Designing a nanobody against a Burkholderiales response regulator

The target, a response regulator from Burkholderiales (possibly a single domain of it), has the sequence: MSTPISPSEPALRVGVVEDDMASRDTFVAMIGAQPDLALAMVAASCTEALDLLPQAPMDVLLVDLGLPDGSGLDVIRAARVQWPDCGILVSTIFGDEDHVLRSIEAGAMGYLLKDVSAAELAQEIRSLHAGGSPISPMVARKILARAAASLLPA

The starting binder, a nanobody numbered sequentially along its chain, has the sequence: QVQLVETGGGLVQAGGSLRLSCAASGNTRNIYFMGWYRQAPGKQRELVAAISSSGNTFYADSVQGRFTISRDNAKNAVYLQMNSLTPEDTAVYFCNAAVLTRPGTGIAYEYWGQGTQVTVSS

Here is the predicted structure of the unmutated complex.
């Protein structure tokens, strides 16, 4: 007696916004290699991301701040409006903390380096979705300093 | 829009080898990623191996060093060479293809084959 076999289980839906083709291809391949992750959309610019976002329900969005027009913050803001439950994970080459701080103010929830392994990328996406916030200690210190300044009398 | 046909499954003794094949047909222009997943009874589907259109390969830890994924771009086909098989490799193996609506970008869709049974006897 044969039993029906389901080919898949629900996976976390991940969007990628990255202008560099090699980095974009690497992230897409890493996400596709994870059985609990599935690609939702891929965009190479802010304009393209804004065009695609309404069509792509997603659980996590990986966003490069290094977009040519400096509009990675606009993508973050649009994603927060369109998909309020979507986790925002910023990708960067190295400690560009001022851009990362602005992205966190716009609604980013985590921060990763572009040279991570596939296993590390998957773990950070899962951690973010579970309510974690993978942020470097240096970026966290900048957030705390900004918060303290907001609470202090002039 | 994309049809995937798996072949090569069957029954094999532990320590043996099998080669799975998956051929894609239809609207295959923007296939970005092809891979093999497996699902044993009562378990979650898991990725076994995958290959991107640029040739990058990925393997589950449980199959690293034993399985090799490869592709033939002219045939839109991927192959999974499975060596040193154990009873824990028994599962239905599914071919998967990920497609983007634009070259290299766009909305992602997945297509699945119907699966091929691999049974490894002790």
């Amino acid at each position: 007696m044969s039993t029906p076999i389901s080919p898949s289980e629900p996976a976390l839906r991940v969007g990628v916004v990255e202008d560099d083709m090699a980095s974009r291809d690497t992230f897409v391949a890493m996400i596709g290699a994870q059985p609990d992750l599935a690609l939702a959309m891929v965009a190479a610019s802010c304009t393209e991301a804004l065009d695609l976002l309404p069509q792509a329900p997603m659980d996590v969005l990986l966003v490069d701040l290094g977009l040519p027009d400096g509009s990675g913050l606009d993508v973050i803001r649009a994603a927060r409006v369109q998909w309020p439950d979507c986790g925002i994970l910023v990708s960067t080459i190295f400690g560009d903390e001022d851009h990362v701080l602005r992205s966190i103010e716009a609604g980013a929830m985590g921060y990763l380096l572009k040279d991570v392994s596939a296993a590390e990328l998957a773990q950070e996406i899962r951690s973010l979705h579970a309510g974690g916030s993978p942020i470097s200690p240096m970026v966290a210190r900048k957030i705390l300093a900004r918060a303290a300044a907001s609470l202090l009398p002039a | 829009q994309v049809q995937l046909v798996e072949t090569g499954g069957g029954l094999v003794q532990a320590g043996g080898s099998l080669r799975l094949s998956c051929a894609a047909s239809g609207n295959t222009r923007n296939i970005y990623f092809m891979g093999w997943y497996r699902q044993a009874p009562g378990k979650q589907r898991e990725l076994v191996a995958a290959i991107s259109s640029s040739g990058n390969t990925f393997y589950a830890d449980s199959v690293q060093g034993r399985f090799t994924i490869s592709r033939d771009n002219a045939k839109n086909a991927v192959y999974l060479q499975m060596n040193s098989l154990t009873p824990e490799d028994t599962a239905v193996y599914f071919c998967n293809a990920a497609v983007l609506t634009r070259p290299g970008t766009g909305i992602a869709y997945e297509y699945w084959g119907q699966g091929t049974q691999v049974t490894v006897s002790s």

The site on the target spans a helix running through Asp25, Ala29 and Ala33, a stretch of strand and loop from Leu39 to Ala43, and a helix bearing Glu48, Asp51 and Leu52. The binder's CDR1, CDR2 and framework meet the first helix, while CDR3 covers the rest. All structures here are computed, so every effect on binding is a prediction rather than a measurement. Each trial alters the parent sequence, meaning the best binder so far.

Problem 1. Does arginine in place of Gly106, with proline in place of Glu110, compromise predicted binding?

Solution. Yes, severely. In CDR3, Gly106 makes a backbone hydrogen bond with target Val42, while Glu110 has no steady contact. The variant has no reliable pose. Arginine may crowd the strand, or proline may distort the loop; this trial cannot separate them.

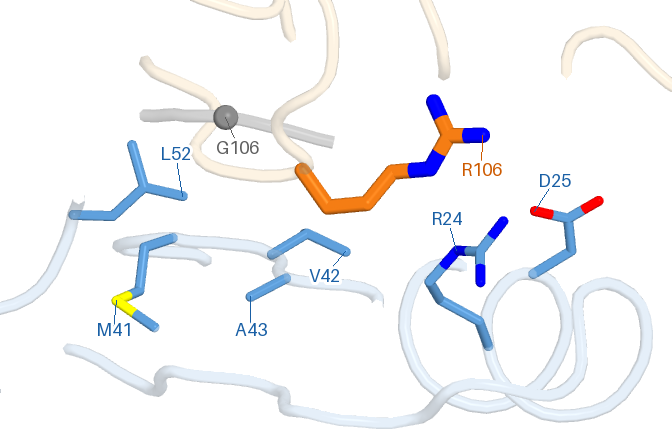
Arginine in place of Gly106, laid onto the parent's pose near target Val42, with the old side chain gray, the new one orange and target residues blue. These views use one predicted model apiece and draw its polar contacts as dashes; the text counts only contacts that most of the models share.

Problem 2. Answer with up, down or flat: how does methionine in place of Gly106 affect predicted binding?

Solution. Down, sharply. This substitution alone leaves the model unable to place the binder confidently. Pairing with the backbone of target Val42 probably requires a close approach, or a backbone shape, that suits glycine with its lack of a side chain.

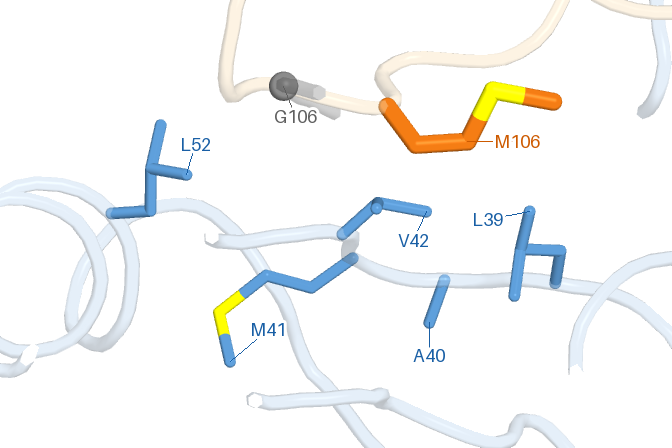
Methionine in place of Gly106, near target Met41 and Val42.

Problem 3. Up, down or flat: expected binding with methionine in place of Phe33 and leucine in place of Ile107?

Solution. Up, and the variant becomes the parent sequence. In CDR1, Met33 keeps phenylalanine's packing against target Ala29 and Gly32 but loses Ala33. In CDR3, Leu107 meets target Leu52, Gln55 and Ala56, just as isoleucine does. These nonpolar side chains may fit more comfortably, but no new contact explains the gain, and neither can be credited alone.

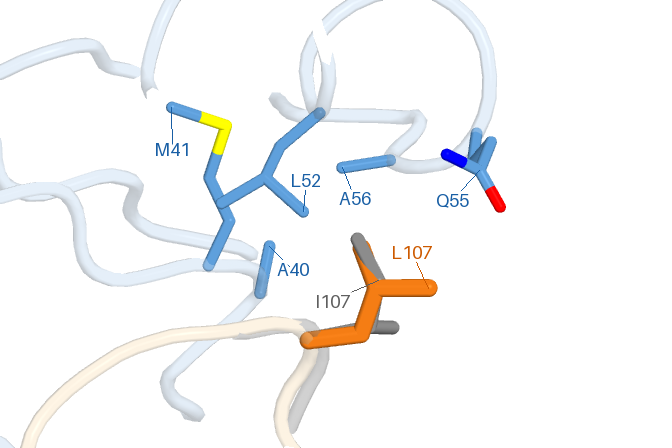
Leucine in place of Ile107, near target Leu52, Gln55 and Ala56.

Problem 4. Rank a variant with arginine in place of Asn56 and serine in place of Gly104 against the parent sequence: which is predicted to bind more strongly?

Solution. The variant appears stronger, and both substitutions carry forward. Gly104 in CDR3 only grazes target Arg24 and Val42, whereas serine forms a hydrogen bond with Arg24. In CDR2, Asn56 brushes target Ala29, and arginine brushes Thr26 and Met30 as well. The hydrogen bond is a plausible contributor, though its effect is not isolated.

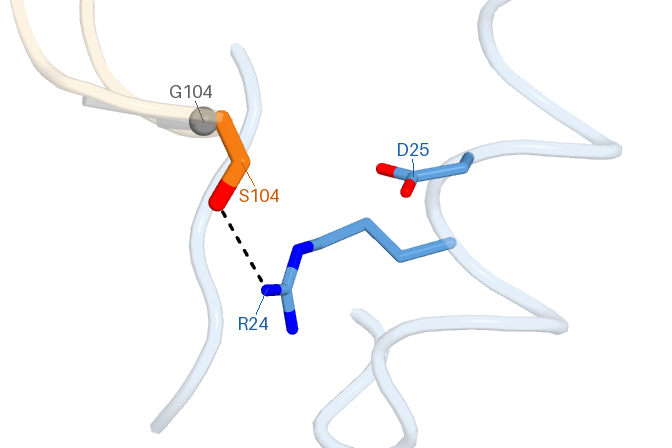
Serine in place of Gly104, near target Arg24 and Asp25.

Problem 5. Compare a variant with histidine in place of Glu110 with the parent sequence: which is modeled to bind more tightly?

Solution. The parent sequence is. Glu110 in CDR3 now lightly touches target Ala38, and histidine makes no steady contact. So faint a contact hardly explains the decline; the lost negative charge or an effect on loop shape may matter.

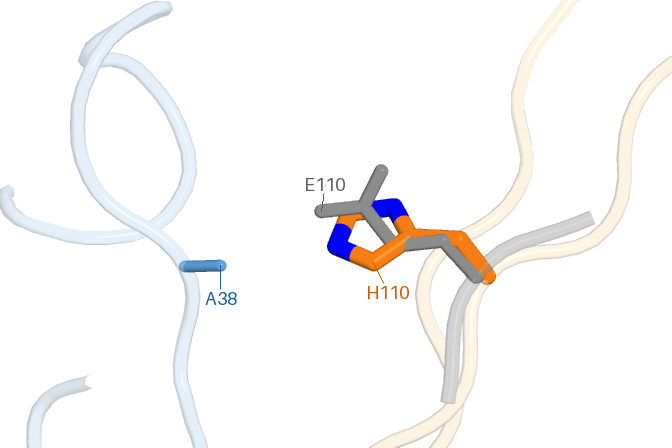
Histidine in place of Glu110, near target Ala38.

Problem 6. With valine in place of Tyr32 and isoleucine in place of Gly106, is the binder expected to bind more or less avidly?

Solution. Far less avidly, it seems. In the parent sequence, Tyr32 of CDR1 rests against target Val28 and Leu39, and Gly106 pairs with target Val42. The variant yields no dependable pose. Given the methionine result, a bulky residue at 106 could account for this, leaving valine's effect unknown.

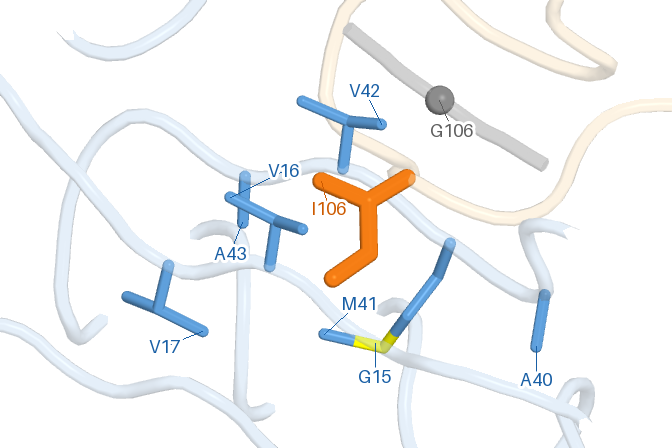
Isoleucine in place of Gly106, laid onto the parent's pose near target Met41, Val42 and Ala43.

Problem 7. Does isoleucine in place of Ala98 compromise predicted binding?

Solution. It doesn't; it strengthens it, and the variant becomes the parent sequence. Ala98 in CDR3 has no steady contact, while isoleucine just reaches target Val28 and Leu39. The pose shifts: binder Tyr32 leaves target Leu39 and settles against Asp25, hydrogen bonding to its side chain and backbone. Binder Met33 loses target Gly32, and binder Phe58 loses target Met30. The benefit may come more from this reseating than from isoleucine's own light contacts.

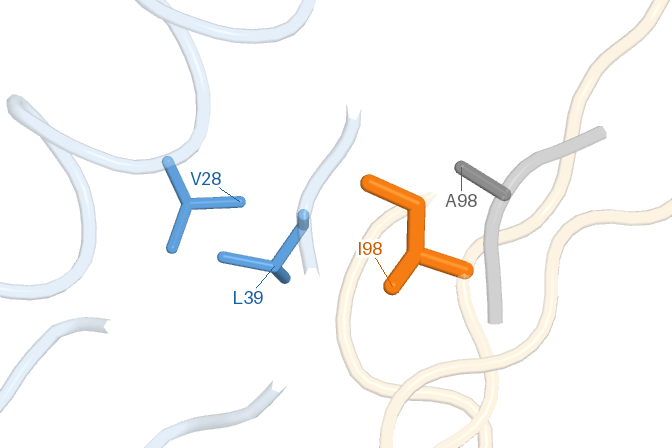
Isoleucine in place of Ala98, near target Val28 and Leu39.

Problem 8. Answer with up, down or flat: how do lysine in place of Ser52 and glutamate in place of Ala108 affect predicted binding?

Solution. Down, by a wide margin. Ser52 in CDR2 hydrogen bonds to target Asp25. Ala108 in CDR3 lies against target Leu39 and makes a backbone hydrogen bond with Ala40. No convincing pose remains in the variant. Glutamate beside nonpolar Leu39 could disturb the backbone pairing, but lysine may also be responsible.

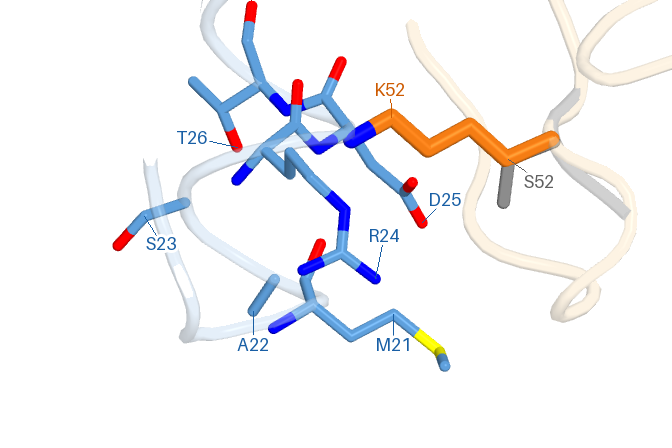
Lysine in place of Ser52, laid onto the parent's pose near target Ala22, Asp25 and Thr26.

Problem 9. Up, down or flat: expected binding with leucine in place of Phe58 and proline in place of Arg102?

Solution. Down. Phe58 in CDR2 covers target Asp25, Thr26 and Ala29, while leucine reaches only Asp25. Arg102 in CDR3 forms salt bridges with target Glu48 and Asp51 and leans on Leu52; proline keeps none of this. Binder Tyr32 also loses some hold on target Asp25, and framework Tyr37 and Arg45 make new contacts along that helix. Reduced packing, lost charge pairing or a stiffened loop could each contribute.

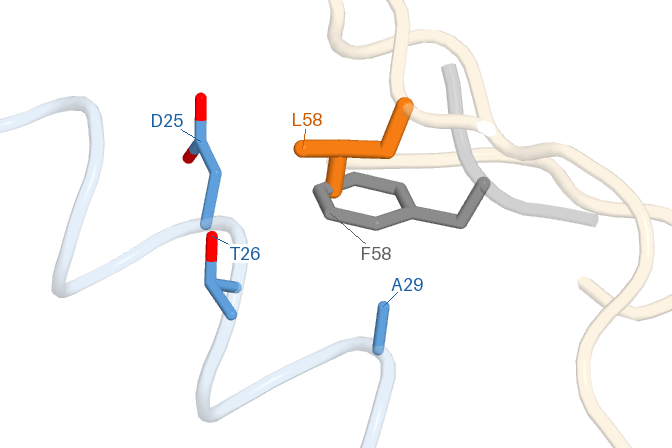
Leucine in place of Phe58, near target Asp25, Thr26 and Ala29.

Problem 10. Rank a variant with phenylalanine in place of Tyr32 and arginine in place of Gly106 against the parent sequence: which is predicted to bind more strongly?

Solution. The parent sequence, by far. The variant finds no trustworthy pose. Phenylalanine lacks the hydroxyl that tyrosine can offer target Asp25, but replacing Gly106 beside target Val42 is again a sufficient explanation, so little is learned about position 32.

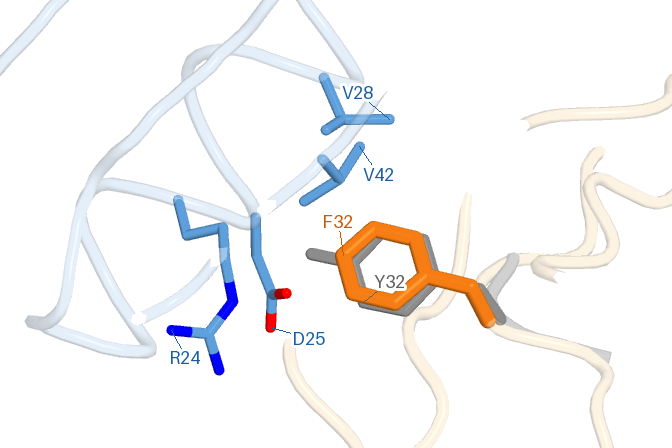
Phenylalanine in place of Tyr32, near target Asp25 and Val28.

Problem 11. Compare a variant with tyrosine in place of Phe58 and lysine in place of Arg102 with the parent sequence: which is modeled to bind more tightly?

Solution. Neither; they look equivalent, so the parent sequence stays. Tyr58 keeps target Ala29 and trades Asp25 and Thr26 for Ala33, while binder Arg56 moves against Asp25. Lys102 loses the salt bridges and merely skims target Glu48. Those bridges seem dispensable, unless the other changes compensate.

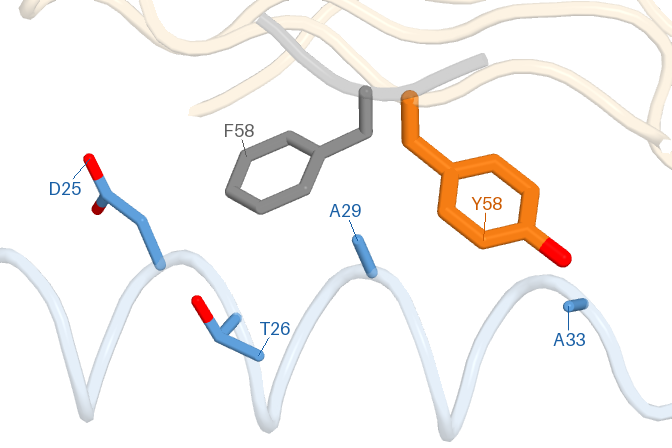
Tyrosine in place of Phe58, near target Asp25, Thr26, Ala29 and Ala33.

Problem 12. With asparagine in place of Ser54, is the binder expected to bind more or less avidly?

Solution. Apparently neither; binding looks unchanged, and serine stays. Both residues at this CDR2 position touch target Met21 and hydrogen bond to Asp25, suggesting that either small polar side chain serves.

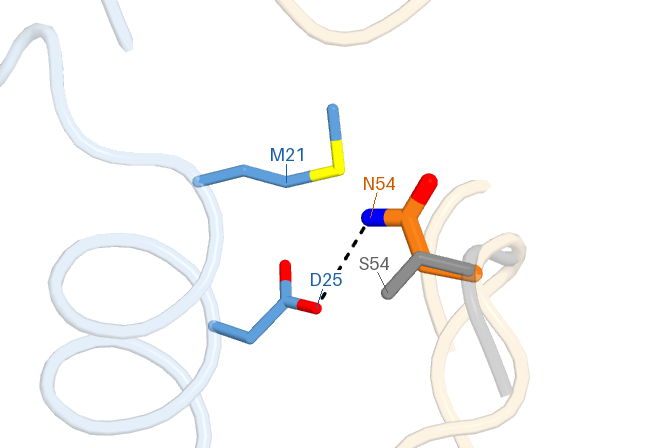
Asparagine in place of Ser54, near target Met21 and Asp25.

Problem 13. Does asparagine in place of Tyr32, with glycine in place of Arg102, compromise predicted binding?

Solution. No, it appears intact, though without a gain to carry forward. Asn32 gives up tyrosine's hydrogen bonds to target Asp25 and only grazes Asp25 and Val28. Gly102 has no steady contact. The contacts do not explain this tolerance, but it suggests that the decline in trial 9 involves proline or Leu58 rather than simply the missing salt bridges.

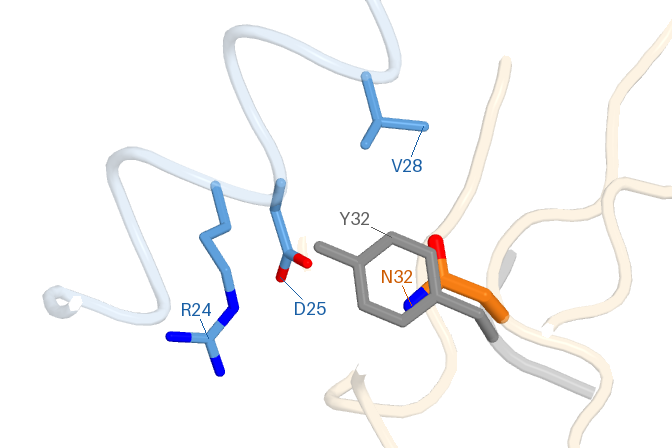
Asparagine in place of Tyr32, near target Asp25 and Val28.

Problem 14. Answer with up, down or flat: how do phenylalanine in place of Ser52 and leucine in place of Ile98 affect predicted binding?

Solution. Flat, and neither is kept. Phe52 exchanges serine's hydrogen bond for broader packing on target Asp25, Val28 and Ala29. Leu98 sits more firmly on target Leu39 but leaves Val28, and binder Tyr32 and Met33 lose contacts with target Asp25. Gains and losses may cancel. Since a ring fits at 52, size there is unlikely by itself to explain trial 8.

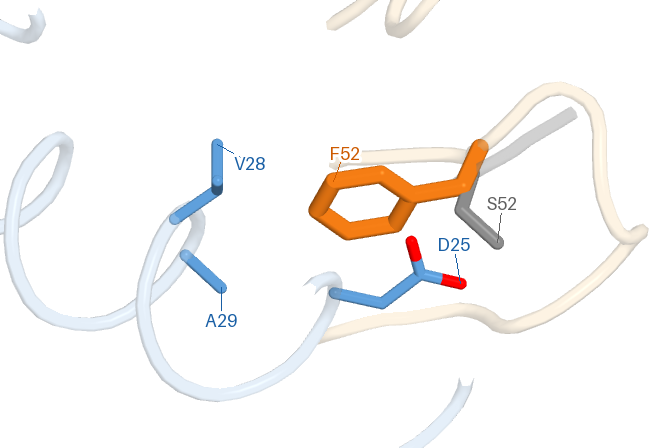
Phenylalanine in place of Ser52, near target Asp25, Val28 and Ala29.

Problem 15. Up, down or flat: expected binding with asparagine in place of Arg56 and isoleucine in place of Leu107?

Solution. Flat, so the parent sequence stands. Arg56 now rests on target Ala22, whereas asparagine hydrogen bonds to Asp25. Ile107 meets the same target Leu52, Gln55 and Ala56 as leucine. Restoring these starting residues at no apparent cost hints, without proof, that Met33 and Ser104 matter more in trials 3 and 4.

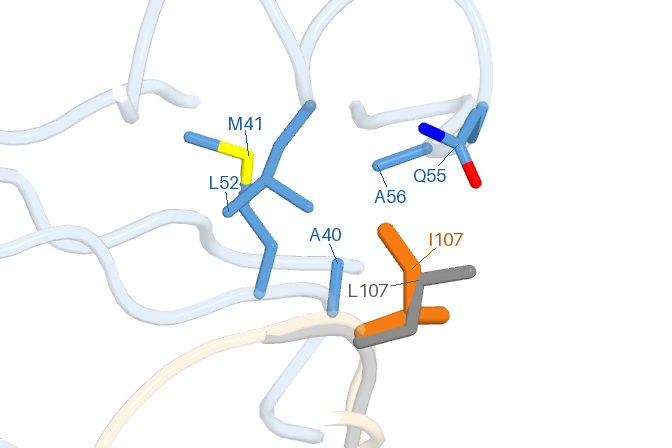
Isoleucine in place of Leu107, near target Leu52, Gln55 and Ala56.

The best design overall comes from trial 7 and carries Met33, Arg56, Ile98, Ser104 and Leu107. It has a confidently modeled interface and is predicted to bind far better than the starting binder, although the Ser104 hydrogen bond is no longer among its steady contacts.

Its sequence is: QVQLVETGGGLVQAGGSLRLSCAASGNTRNIYMMGWYRQAPGKQRELVAAISSSGRTFYADSVQGRFTISRDNAKNAVYLQMNSLTPEDTAVYFCNAIVLTRPSTGLAYEYWGQGTQVTVSS

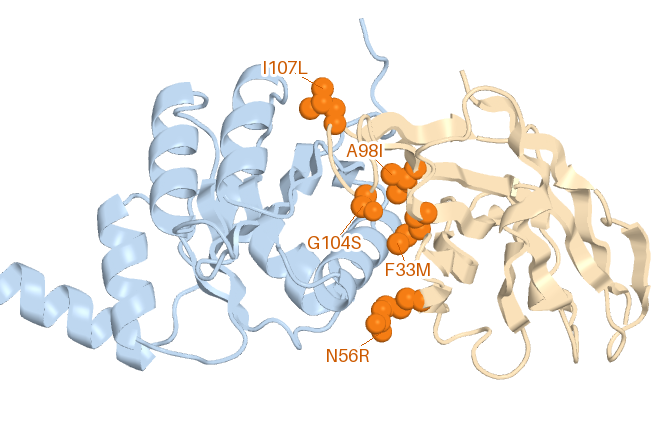
The final complex, with the target pale blue, the binder pale orange and the side chains that differ from the start as orange spheres.

The predictions favor a binder whose CDR3 lies close along the target's strand, with Gly106 pairing to target Val42 and Ala108 to target Ala40. They favor nonpolar side chains nearby: leucine or isoleucine at 107 against target Leu52, Gln55 and Ala56, and isoleucine, or perhaps leucine, at 98 near target Leu39.

Along the target's Asp25 helix, they favor methionine at binder position 33, an aromatic ring at 58, and serine or asparagine at 54. Binder Tyr32 and Ser52 also hydrogen bond to target Asp25, and Arg102 pairs with target Glu48 and Asp51, yet each can be replaced in some combination without predicted loss.

Above all, the predictions argue against a bulky side chain at binder position 106. They also disfavor histidine at 110 and, as pairs whose members are not tested alone, Lys52 with Glu108 and Leu58 with Pro102.